Interviewer: How does a small helical binder grip a surface where nonpolar patches lie among charged side chains? The target is a GAF domain protein from Frankiaceae, and the binder has 82 residues.

Target: MTYDPGDVAAEIVLALRLRLDADRVTLRLDTPGMNFPCAAESTAPGVRAMTTDNSLDQRGAATAQWIMATRQVLVQPDLTAVDPAPPQPLMDVYGVRAQMLAPVVVADVVTGWLSAHSLRPRPWTEDDAATIKAAATVTAQRIDEVRAGPGYTRWLA

Starting binder: NKEEEKELVDKAKKEAIEVIIEGLDEGDIDPEEAKVLREALRILEDNGDNLSDKEVKKLRKYLKKMEKILKRLRRRRRRRRR

Designer: It has to bury those patches without stranding the charges. Initially, the binder's first helix lays I17, I20, I21 and L24 across the target's helices, while its second reaches target Y3, L14 and R17. All structures and effects here come from computation, not experiment.

Interviewer: With the starting design as the reference, what do the binder mutations I20->M, D28->F, P31->L and E45->M do?

Designer: Predicted affinity falls sharply. I20 originally rests on target E11 and I12, and E45 pairs with target R17, a salt bridge methionine cannot make. The candidate has no reliable pose, so the cause stays uncertain.

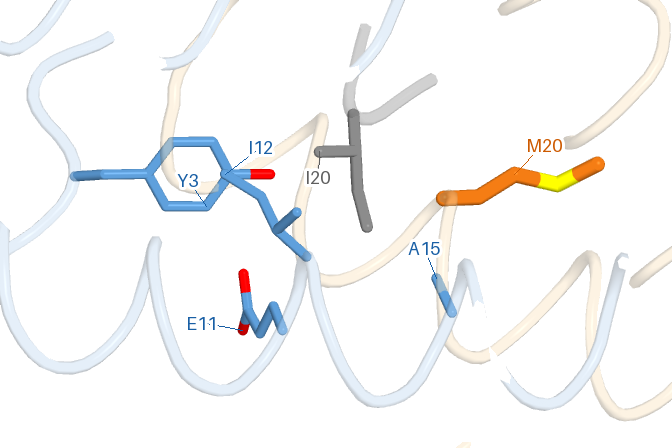
I20->M overlaid on the reference pose near target Y3, E11, I12 and A15, with the old side chain gray, the new orange and target residues blue. Throughout, dashed lines are the polar contacts of just the one model drawn; the text goes by what most predictions agree on, which may be fewer bonds.

Interviewer: What about K14->W, I17->F, P31->I and R38->N?

Designer: This is expected to be a much weaker binder. W14 meets target R19, F17 extends to target T131 and A135, and N38 hydrogen-bonds to target E11. But the binder shifts, separating its I29 from target Y3 and L41 from target A15. Those losses may outweigh the gains.

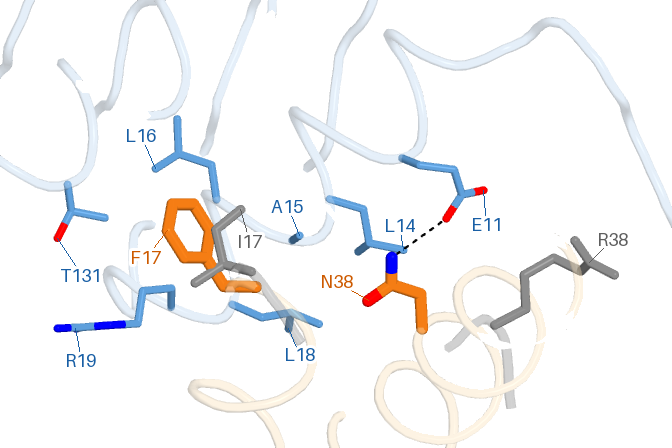
I17->F and R38->N with target E11, L14, A15, R19 and T131.

Interviewer: And K13->Y, D28->N, A34->M and L41->Y?

Designer: The set is predicted to be strongly deleterious. In the reference, K13 touches target L18, A34 touches Y3, and L41 covers L14 and A15. Bulkier replacements might crowd these sites, but no dependable pose emerges to show it.

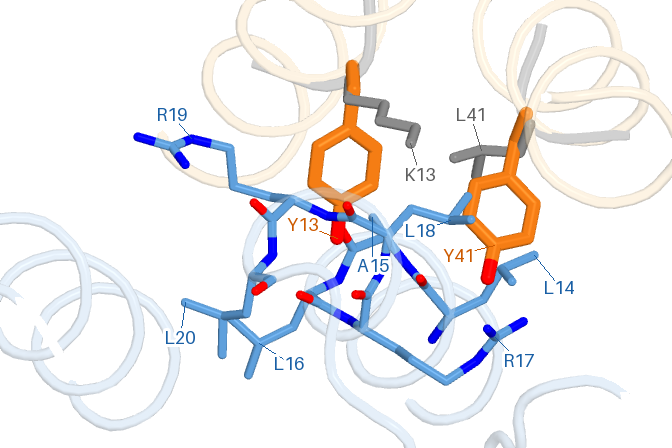
L41->Y and K13->Y overlaid on the reference pose near target L14, A15 and L18.

Interviewer: How do I21->L and I29->F fare?

Designer: They score below the reference. Position 21 still contacts target A134, A135 and V138, and loop position 29 still meets target Y3. With those partners unchanged, the contacts don't explain the drop.

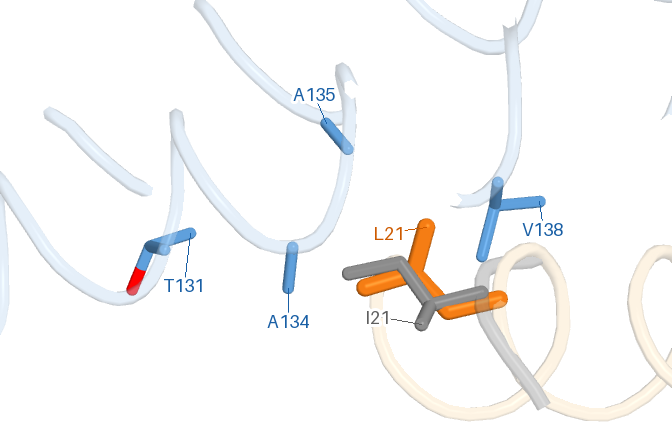
I21->L beside target A134, A135 and V138.

Interviewer: Suppose I17->F is paired with I29->L.

Designer: Predicted affinity rises, and this candidate becomes the reference. F17 keeps isoleucine's partners, target A15, L16 and R19, and adds T131 and A135, plausibly because its broad ring spans the neighboring helices. L29 stays on target Y3, and binder D28 gains a salt bridge to target R142. F17 also appeared in a much weaker prediction, so its accompanying mutations evidently matter.

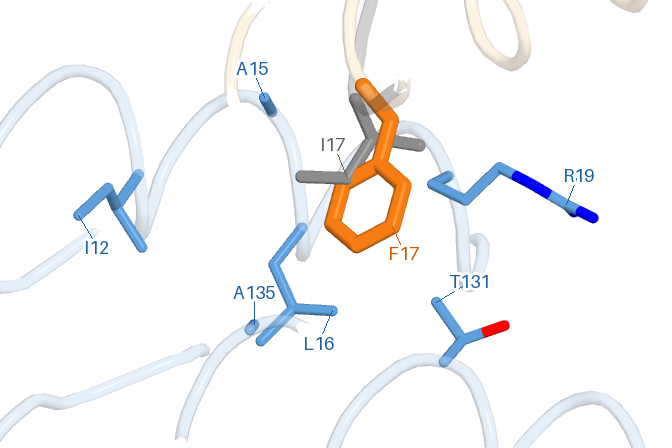
I17->F among target A15, L16, R19, T131 and A135.

Interviewer: What happens with L29->A and L41->G?

Designer: They are expected to hurt badly. A29 trades target Y3 for M1, and G41 gives up leucine's hold on target E11, L14 and A15. Stripping away this nonpolar packing probably costs the most, and glycine may also loosen the second helix.

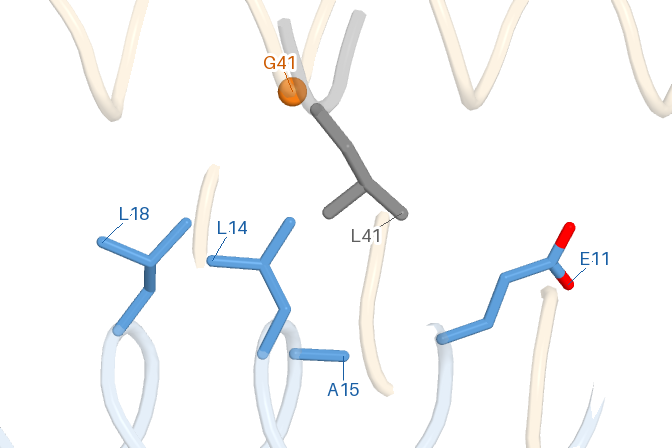
L41->G opposite target E11, L14, A15 and L18.

Interviewer: Take I20->F with L41->M.

Designer: The pair is predicted to be deleterious. F20 adds contact with target Y3, but binder L29 loses it, and M41 retains only target A15. The ring may displace its neighbor, or methionine may cover the helix less well than branched leucine.

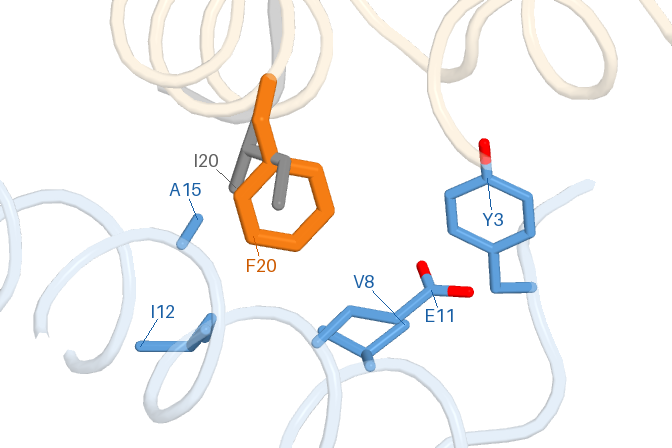
I20->F near target Y3, E11, I12 and A15.

Interviewer: How about L41->Y and E45->L?

Designer: Predicted affinity falls. Both new side chains reach target L18, but position 41 leaves target E11 and L14. The binder moves, and its I20 comes off target I12, suggesting that the extra reach disturbs the central fit.

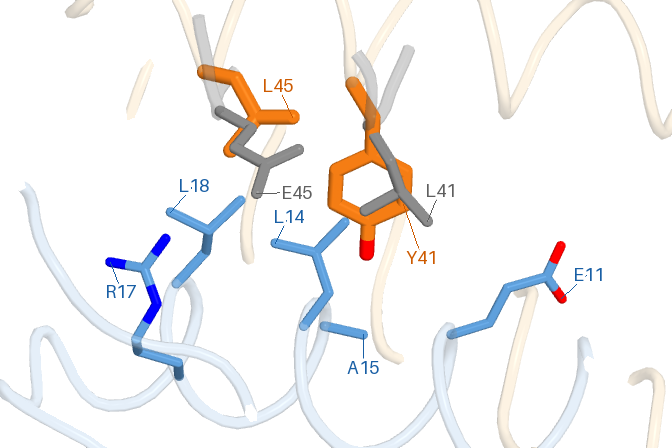
L41->Y and E45->L along target E11, L14, A15, R17 and L18.

Interviewer: What comes of D28->L, P31->Q, R38->K and E45->Q?

Designer: Together they are predicted to be neutral, so the reference stays. L28 forfeits the salt bridge to target R142, while K38 forms one with target D7. Q45 remains against target L14. The exchanged charge pairs may roughly cancel.

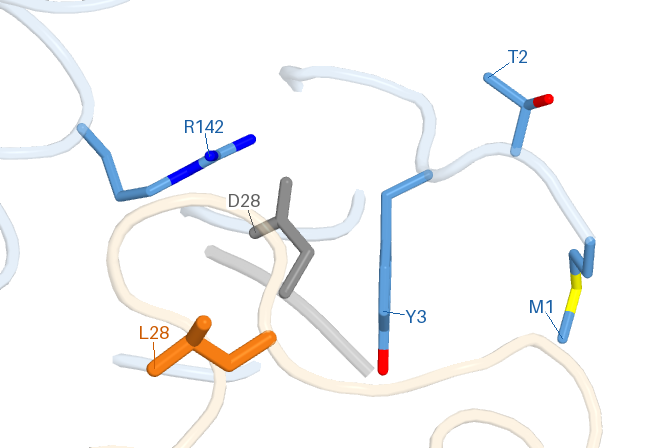
D28->L near target M1, T2, Y3 and R142.

Interviewer: And L24->M with R38->E?

Designer: Predicted affinity hardly changes. M24 keeps target V138 and gains a backbone hydrogen bond with R142, but leaves Y3, V8 and I12. E38 puts negative charge beside target E11. Both changes look costly, and the contacts don't explain the tolerance.

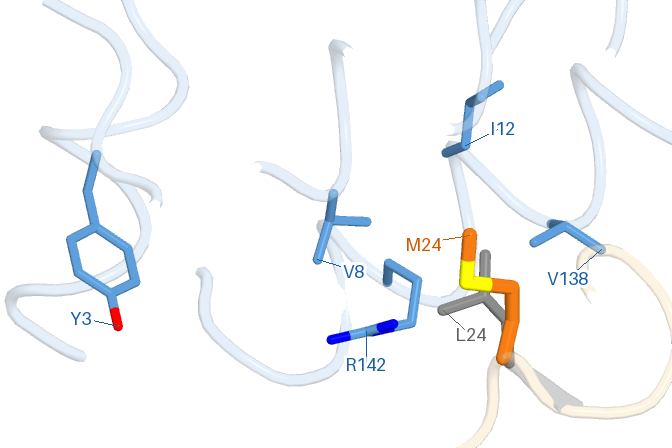
L24->M with target Y3, V8, I12, V138 and R142.

Interviewer: Consider F17->I, I21->L, G27->L and D28->Y.

Designer: That candidate scores far below the reference. I17 lets go of target L16, T131 and A135, and Y28 loses target T2 and R142, although L21 adds target A134 and L27 touches target E145. Removing the ring is a plausible cause, but replacing a flexible loop glycine could contribute too.

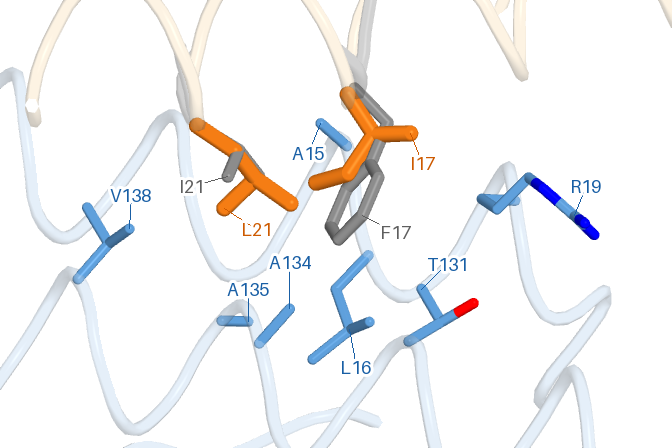
F17->I and I21->L facing target A15, L16, R19, T131, A135 and V138.

Interviewer: What of K13->I, I21->D, L29->Y and L41->K?

Designer: A far weaker binder is expected, and its placement is unresolved. In the reference, I21 lies on target A135 and V138, and L41 on E11, L14 and A15. Charges at these largely nonpolar sites would probably shed water with little compensation.

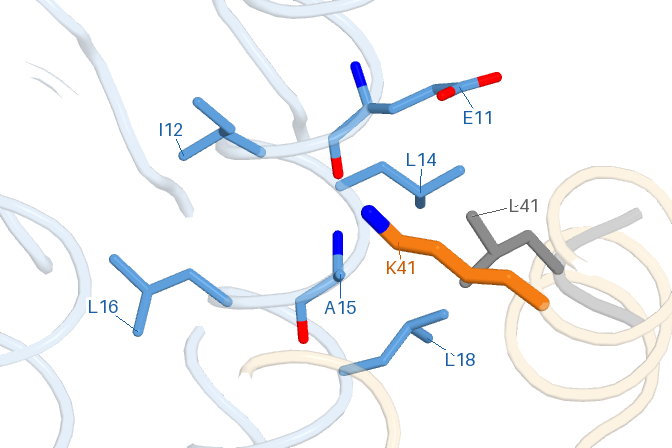
L41->K overlaid on the reference pose near target E11, L14, A15 and L18.

Interviewer: Where do K14->L and L29->I leave things?

Designer: They score level with the reference and are not kept. L14 of the binder contacts target R19, as lysine does, and I29 still meets target Y3. Either branched side chain seems acceptable at 29, which points toward F17 for the earlier gain without isolating it.

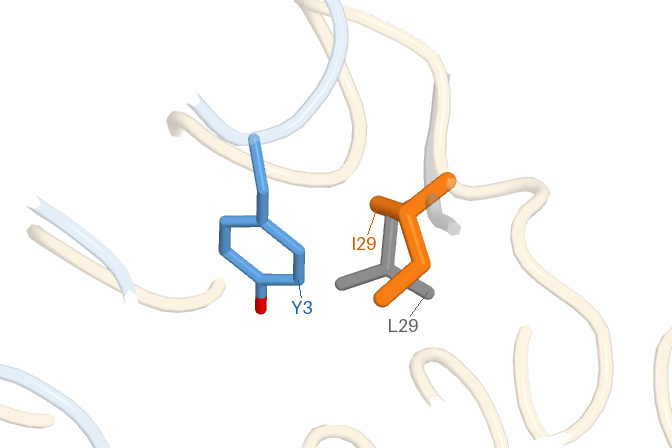
L29->I beside target Y3.

Interviewer: What is the effect of I20->L, A34->V, R38->K and E45->N?

Designer: The combination is predicted to be beneficial, and all four mutations enter the reference. L20 exchanges target A15 for Y3 while keeping E11 and I12, and V34 presents a larger side chain to Y3. Where arginine only grazed target E11, K38 lies against it and Y3 and pairs with D7. N45 keeps target L14 and adds a hydrogen bond to R17.

Closer packing around the tyrosine, flanked by polar bonds, may explain the gain despite the loss of binder D28's salt bridge. No mutation earns sole credit, and K38 also paired with D7 in a neutral candidate.

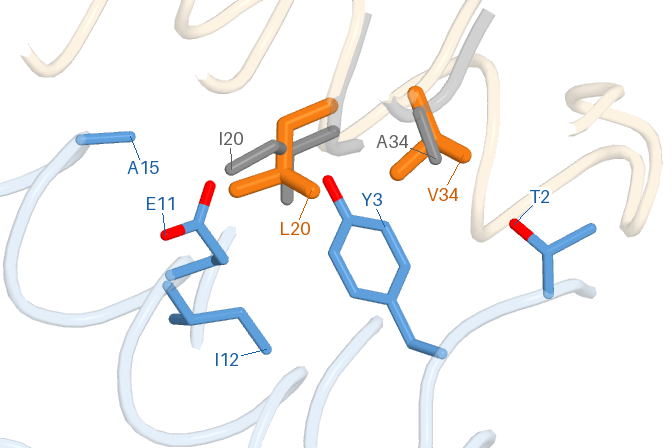
I20->L and A34->V around target Y3, E11, I12 and A15.

Interviewer: What do D25->A and R81->A change?

Designer: They are expected to make little difference, and the reference stands. D25 only brushes target V138 and Q141, whereas A25 hydrogen-bonds to Q141 through the backbone. Position 81, in the tail, has no lasting target contact either way.

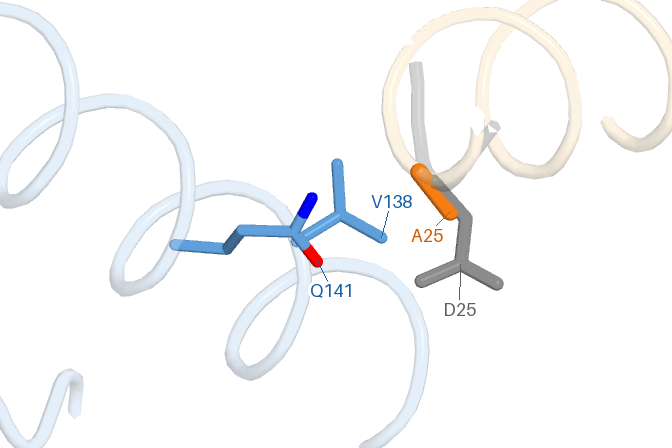
D25->A next to target V138 and Q141.

Interviewer: And D30->T with L51->P?

Designer: Predicted affinity holds steady, so neither is kept. Loop position 30 goes from skimming target T2 to skimming M1, and position 51 stays off the interface. Both seem too peripheral to matter much.

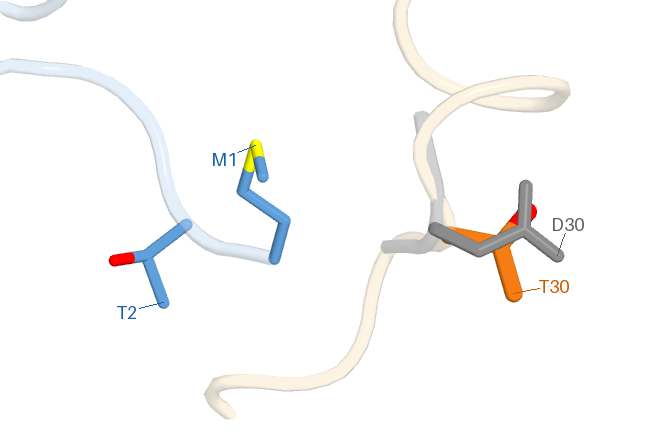
D30->T near target M1 and T2.

Interviewer: Which design comes out best overall?

Designer: The one carrying I17->F, I20->L, I29->L, A34->V, R38->K and E45->N. It is expected to be a stronger binder than the start, and its interface is modelled with confidence.

Final binder: NKEEEKELVDKAKKEAFEVLIEGLDEGDLDPEEVKVLKEALRILNDNGDNLSDKEVKKLRKYLKKMEKILKRLRRRRRRRRR

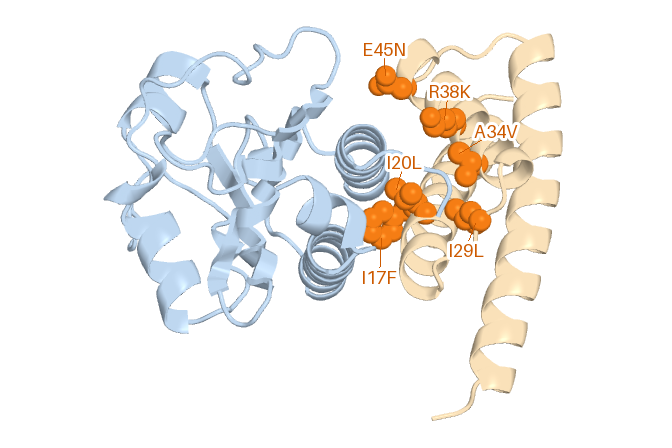
The final complex, with the target pale blue, the binder pale orange and side chains that differ from the start as orange spheres.

Interviewer: So what does this target want from a binder?

Designer: The predictions favor a nonpolar stripe on the first helix: aromatic F17 spanning target A15, L16, R19, T131 and A135, L20 against Y3, E11 and I12, and I21 on A135 and V138. L24 covers target V8, I12 and V138, though methionine appears tolerable there. On the second helix, they favor V34 against target Y3 and L41 over L14 and A15, with positive K38 near D7 and polar N45 near R17.

They argue against charges at 21 or 41 and against crowding several interface positions with bulky residues at once. Every candidate replacing L41 or I21 scores lower, though always with other mutations present. Added contacts seem to help only when the existing packing largely survives.